Designing a minibinder for a bacterial ArsR-type protein

The surface this binder covers is mostly helical, with greasy side chains bordered by polar and charged ones. It belongs to a bacterial protein with an ArsR-type helix-turn-helix domain. All structures and binding outcomes here are predictions, with no laboratory measurements behind them.

The target sequence: MPHYNLPHNHGQKMASVLEKMPTGEDFQSVAEIFSGLGDSSRLRILWLLCHCEECTYNIAAAFGMSNPAASHHLRILKNSGLITSRRSGKEVYYTLADTPEARLLHKAVDSLFHITCPKE

The starting binder, 66 residues long: PSLAERLRMKLSPKQRRRVQAVLDELQEILREIREIRRSGKASPATEIVINFLEKAIPVLEAILAN

Computed backbone of the complex, before any changes:
């Protein structure tokens, strides 16, 4: 089991979510299917936020990207209405929006990863 | 090789059924999100989800057509 050294401890079980994470090749493959959406980093962030709530710093650390790159993807997803944020203390936390559209997207994303992950 | 390259290869009967089940589910989801758009409650997220599905479904259909 990989041990993740996250910058911030929110009391969440981020490590258990990351343990179930699809591989980088799986994310890239699904992103290629969605050539018009195209960005595997954005898909990784979306997948994570379907399963947990996190701050920018932990998202960046989890996927090995810079904080500005993570913030860029989060802004796009939030402006689209697919994710939402809340402030708690000094930090902003992101998660999947509680809307029918976001829930339907979550189902679609999970379904596609069944092609690539469960038995291979 | 990428997922798309691997899936363009010949599928086993079990793999074919899995892809078909995913396709069926995505088509149901597309129907549901289009109903949201028809109801007049559309948002930017609605169009993103529709575009996501409208690009994914033809790829899966092409894979199954082999």
């Amino acid at each position: 089991m990989p041990h993740y050294n996250l910058p911030h401890n929110h009391g969440q079980k981020m490590a258990s979510v990351l343990e179930k994470m699809p591989t980088g090749e799986d994310f890239q493959s699904v992103a290629e299917i969605f050539s018009g959406l195209g960005d595997s980093s954005r898909l990784r962030i979306l997948w994570l936020l379907c399963h947990c709530e996190e701050c920018t710093y932990n998202i960046a650390a989890a996927f090995g990207m810079s904080n500005p790159a993570a913030s860029h993807h989060l802004r796009i997803l939030k402006n689209s209405g697919l994710i939402t944020s809340r402030r708690s203390g000094k930090e902003v936390y992101y998660t999947l929006a509680d809307t029918p559209e976001a829930r339907l997207l979550h189902k679609a994303v999970d379904s596609l990863f069944h092609i690539t992950c469960p038995k291979e | 090789p990428s997922l798309a390259e691997r899936l363009r290869m010949k599928l086993s009967p079990k793999q074919r059924r899995r892809v078909q089940a995913v396709l069926d589910e995505l088509q149901e989801i597309l129907r549901e999100i289009r109903e949201i758009r028809r109801s007049g409650k559309a948002s930017p997220a609605t169009e993103i989800v529709i575009n996501f599905l409208e690009k994914a479904i033809p790829v899966l259909e092409a894979i199954l057509a082999n």

Binder helix 1 meets the target around S29, helix 2 runs along target L104, A108 and L112, and helix 3 stretches from target S80 to target I33 and F34. Mutations are always in the binder, and each variant is made from and compared with the parent sequence, the best design so far.

What is T46H/L53I likely to do to binding? Likely diminish it greatly. In helix 3, T46 hydrogen-bonds to target E101, while L53 only grazes target A108. The variant has no reliable modelled placement. Histidine may fit the hydrogen bond poorly, or branched isoleucine may disturb the helix, but their effects cannot be separated.

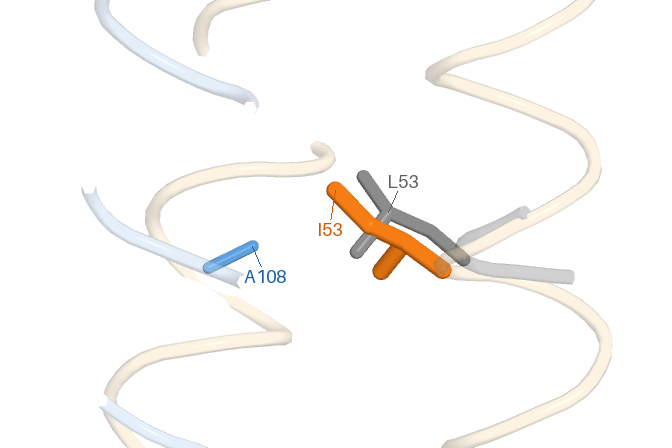
L53I beside target A108, with the old side chain gray, the new one orange and target residues blue. These views use one predicted model apiece and draw its polar contacts as dashes; only those that persist from model to model count as bonds in the text.

Does the binder bind better with A4R? No, it is predicted to bind about the same. Neither alanine nor arginine at this helix 1 position makes lasting contact with the target, so the new charge has no evident partner. The parent sequence stays.

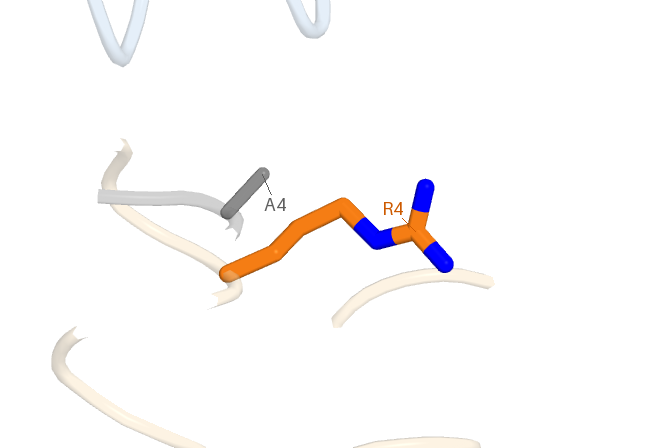
A4R, with no target residue near enough to be drawn.

Is the F52A variant a poorer binder than the parent sequence? No, it is predicted to be a better one. In helix 3, F52 lies against target F34, L37, L105, A108 and L112. Alanine keeps F34 and L37 and adds target G36, while binder L53 now reaches target F34 and binder A56 reaches target I33. Removing the ring may let the helix settle closer to this patch. F52A is carried forward.

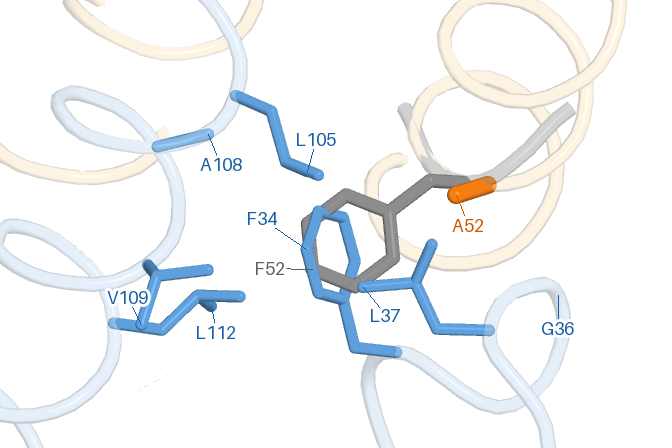
F52A among target F34, G36, L37, L105, A108, V109 and L112.

Would dropping L26Y/E32K/I48N from the panel mean missing a better binder? No, predicted binding falls sharply. In the parent sequence, helix 2 sets L26 against target A108 and L112 and E32 against target L104, while I48 in helix 3 touches target S80. The variant finds no convincing position. Tyrosine could crowd its site, but the charge reversal and the loss of isoleucine are suspects too.

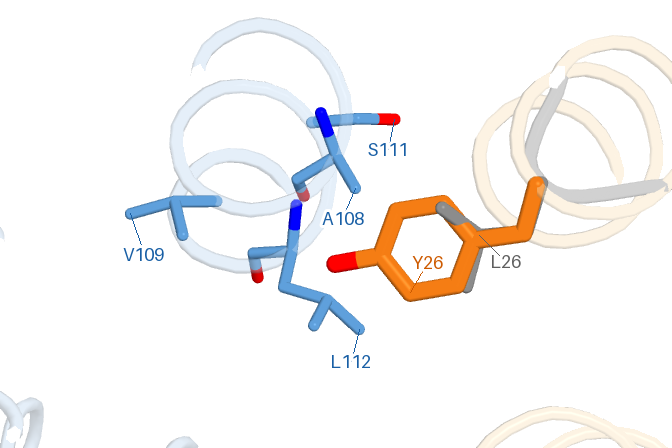
L26Y laid onto the parent's pose, with target A108, V109, S111 and L112.

How is L26N/A56N likely to affect binding? It is likely to weaken it severely. Both positions face nonpolar surface, L26 at target A108 and L112, and A56 at target I33 and F34. No dependable complex emerges. Burying an asparagine amide without hydrogen-bond partners is costly, which could apply at either site.

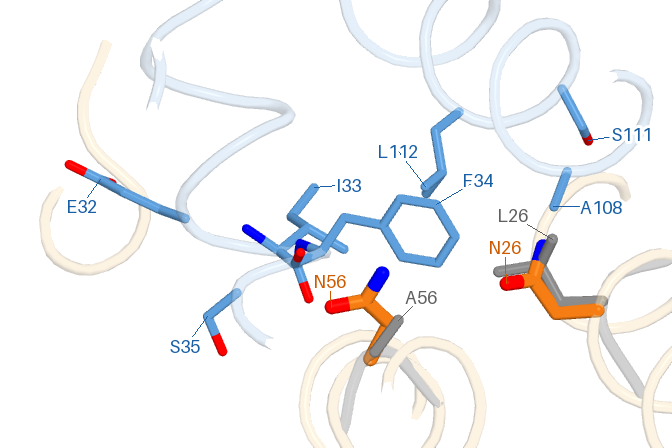
L26N/A56N laid onto the parent's pose, with target E32, I33, F34, S35, A108, S111 and L112.

Does L60N give better binding? No, the prediction is worse. L60, late in helix 3, rests on target I115. Asparagine only brushes target L112 and I115, and binder L53 loses its contact with target F34. A shorter, polar side chain probably covers this greasy patch less well.

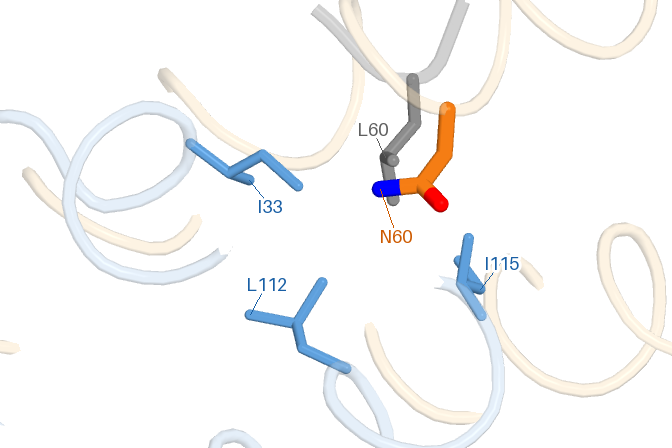
L60N near target I33, L112 and I115.

Is I29T/A45V a poorer binder than the parent sequence? Yes, it is predicted to be far poorer. I29 in helix 2 lies against target L104, K107 and A108. A45 in helix 3 nestles by target G81 and L82 and forms a backbone-to-backbone hydrogen bond with target S80. The variant's placement is uncertain. Threonine may be too polar or valine too bulky, and either could be responsible.

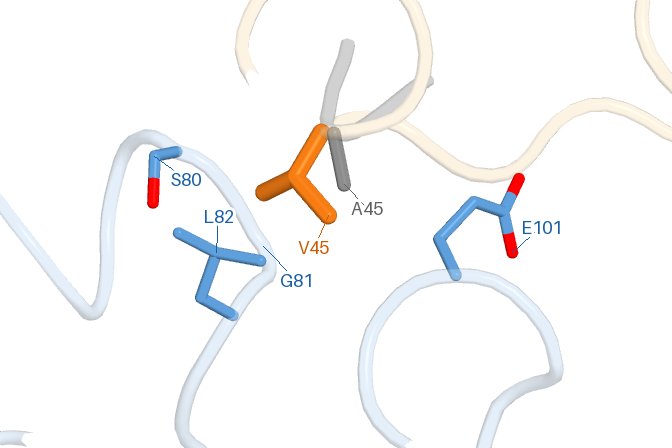
A45V laid onto the parent's pose, with target S80, G81, L82 and E101.

Would leaving out K41N/V49M/K55I cost us a better binder? No, computed binding declines steeply. V49 in helix 3 sits against target L105. The lysines are peripheral, with loop residue K41 skimming target E101 and K55 skimming target I33, S35 and G36. Longer methionine might overfill the space at 49, but with no trustworthy pose and several changes, that is a guess.

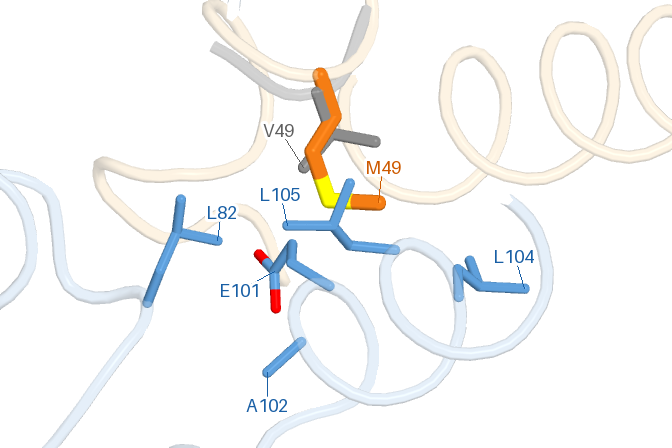
V49M laid onto the parent's pose, with target L82, E101, A102, L104 and L105.

What is K55R/V59T likely to do to binding? Likely enhance it. In helix 3, arginine turns the glancing contact of K55 into a hydrogen bond with target S35, while position 59 stays at the fringe of target I33. Binder L7 loses contact with target I115. Arginine's reach and hydrogen-bond donors offer a plausible explanation, though neither mutation is tried alone. Both join the parent sequence.

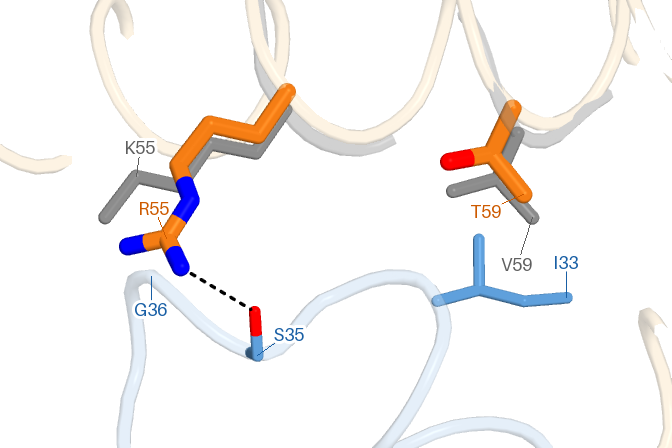
K55R/V59T beside target I33, S35 and G36.

Does the binder hold the target better with V22A/E25T/P44R? Yes, better, by prediction. In helix 2, V22 touches target S111, L112 and I115, and alanine keeps only I115. Threonine at 25 trades a hydrogen bond with target S111 for close contact with target K107, while still touching S111. R44 in helix 3 leans on target S80, which proline scarcely reached, and binder L60 gains target L112. Smaller side chains may help helix 2 seat itself, but the credit belongs to the group. All three are kept.

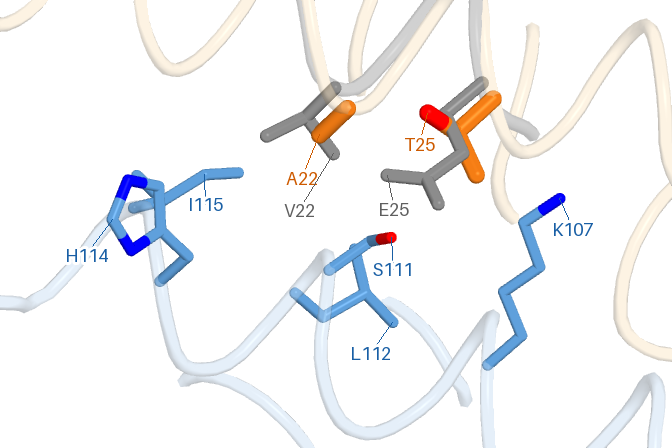
V22A/E25T with target K107, S111, L112, H114 and I115.

Is I33A/A52F a poorer binder than the parent sequence? Yes, a much poorer one in the model. Binder position 33, in helix 2, hardly meets target L104 with either side chain. F52 regains target L105, A108 and L112 but gives up G36 and L37, while binder L53 and A56 lose target F34 and I33, respectively. The ring may be propping helix 3 away, although I33A could contribute.

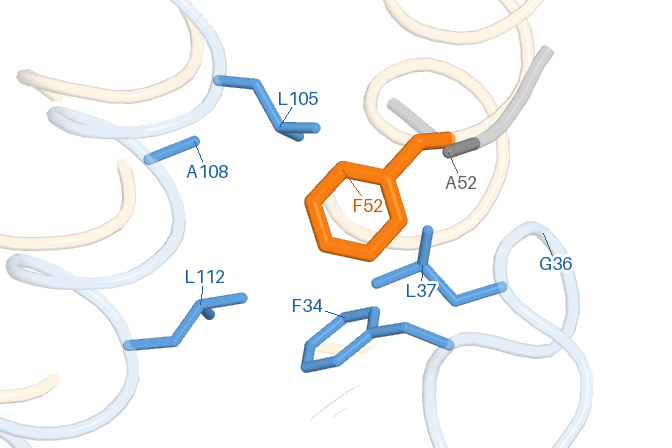
A52F among target F34, G36, L37, L105, A108 and L112.

Would skipping A4R on this newer parent sequence mean missing a better binder? No, it is expected to bind about the same. Alanine and arginine both make only faint contact with target E32. Opposite charges can attract, but this pair is probably too loosely associated to matter.

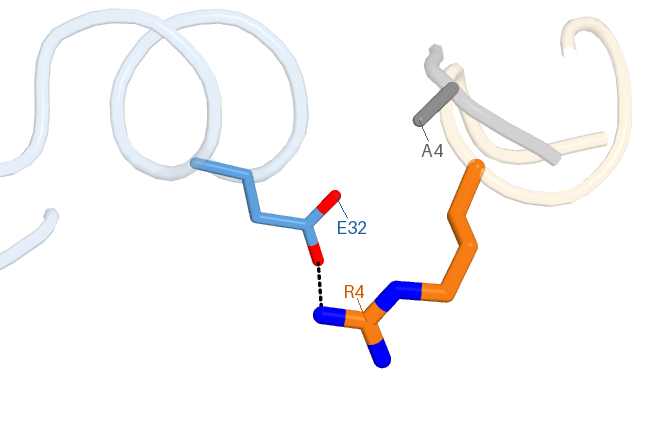
A4R near target E32.

What is the likely effect of I29V/S43T on binding? Likely next to nothing. Valine keeps target L104 and K107 but lets go of A108, and loop position 43 remains marginal to target E101. A slightly shorter nonpolar residue seems adequate at 29. The parent sequence is unchanged.

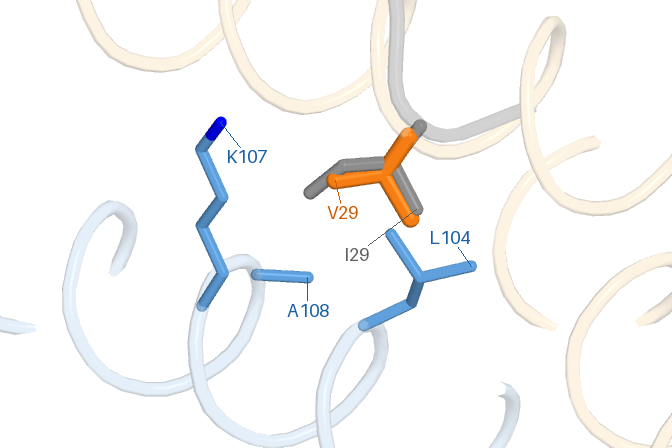
I29V beside target L104, K107 and A108.

Does the binder bind better with A52F alone? No, it is predicted to bind far worse. Phenylalanine reaches target L105 and L112 but loses G36. Binder L53 parts from target F34, and binder A56 and L60 part from target I33. The ring alone is therefore enough to cause a large decline, apparently by displacing its neighbors' contacts.

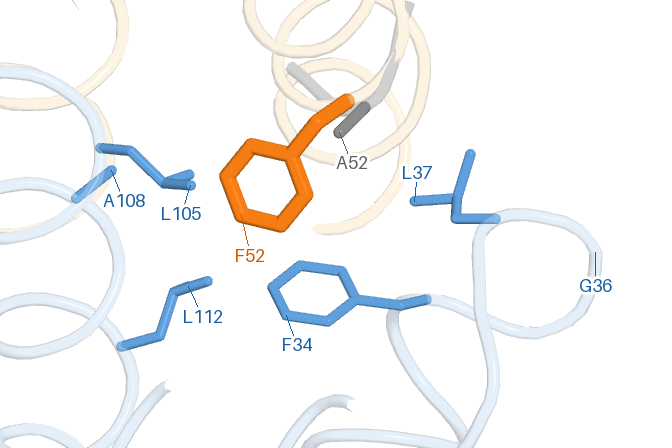
A52F with target F34, G36, L37, L105, A108 and L112.

Is S2T/L26I/S43T a poorer binder than the parent sequence? No, it is predicted to be equivalent. Near the binder's N-terminus, threonine loses the hydrogen bond from S2 to target E32. I26 keeps target A108 and adds L112, and position 43 stays peripheral. Binder T25 and A56 lose target K107 and F34, respectively. These shifts may be minor or may offset one another, and none of the mutations is kept.

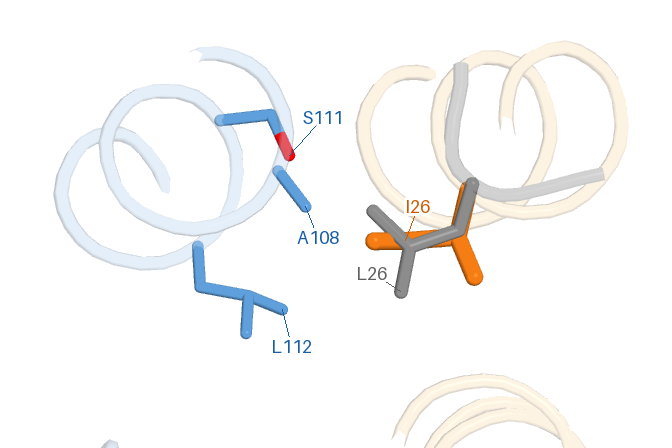
L26I beside target A108, S111 and L112.

Would omitting S2T/L26I mean passing up a better binder? No, modelled binding is about the same. T2 has no steady target contact, and I26 exchanges target A108 for L112. Isoleucine matches leucine in size and greasiness, which probably explains why it is tolerated.

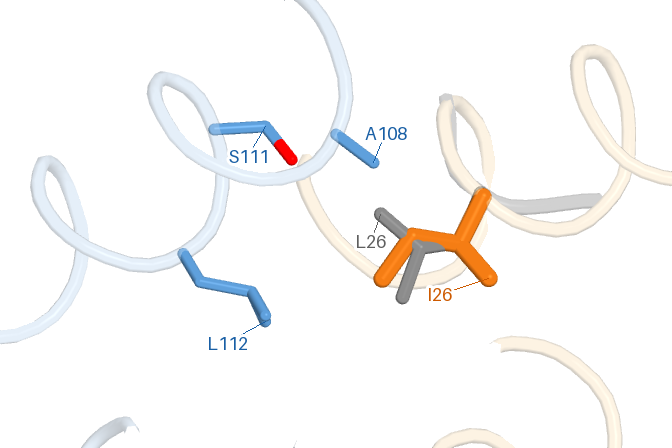
L26I with target A108, S111 and L112.

The best design overall carries V22A/E25T/P44R/F52A/K55R/V59T. It is predicted to bind far better than the start, with a confidently modelled interface.

Its sequence: PSLAERLRMKLSPKQRRRVQAALDTLQEILREIREIRRSGKASRATEIVINALERAIPTLEAILAN

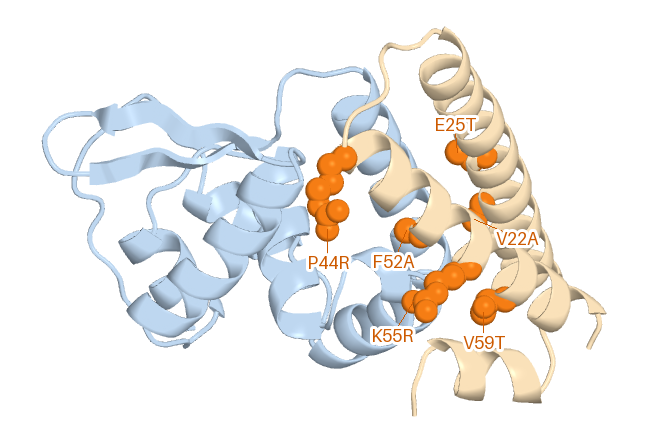
The final complex, with the target pale blue, the binder pale orange and side chains that differ from the start as orange spheres.

For this target, the predictions favor close nonpolar fit over bulk. The clearest preference is alanine rather than phenylalanine at binder position 52, against target F34, G36 and L37, with binder L53 and A56 covering the neighboring surface. Binder L60 lies on target I33 and L112 and fares better than asparagine. Along target L104 to L112, the models accept leucine or isoleucine at binder 26 and isoleucine or valine at binder 29, with binder V49 meeting target L105.

At the edges, the favored design retains hydrogen bonds from the backbone of binder A45 to target S80 and from binder T46 to target E101. Binder A22, T25, R44, R55 and T59 are supported only in groups, and the bond from R55 to target S35 does not appear among the final contacts. The predictions argue against a ring at 52 and asparagine at 60. They also suggest, less firmly because the mutations came together, avoiding polar residues at 26, 29 and 56 and larger ones at 26, 45, 46 and 49.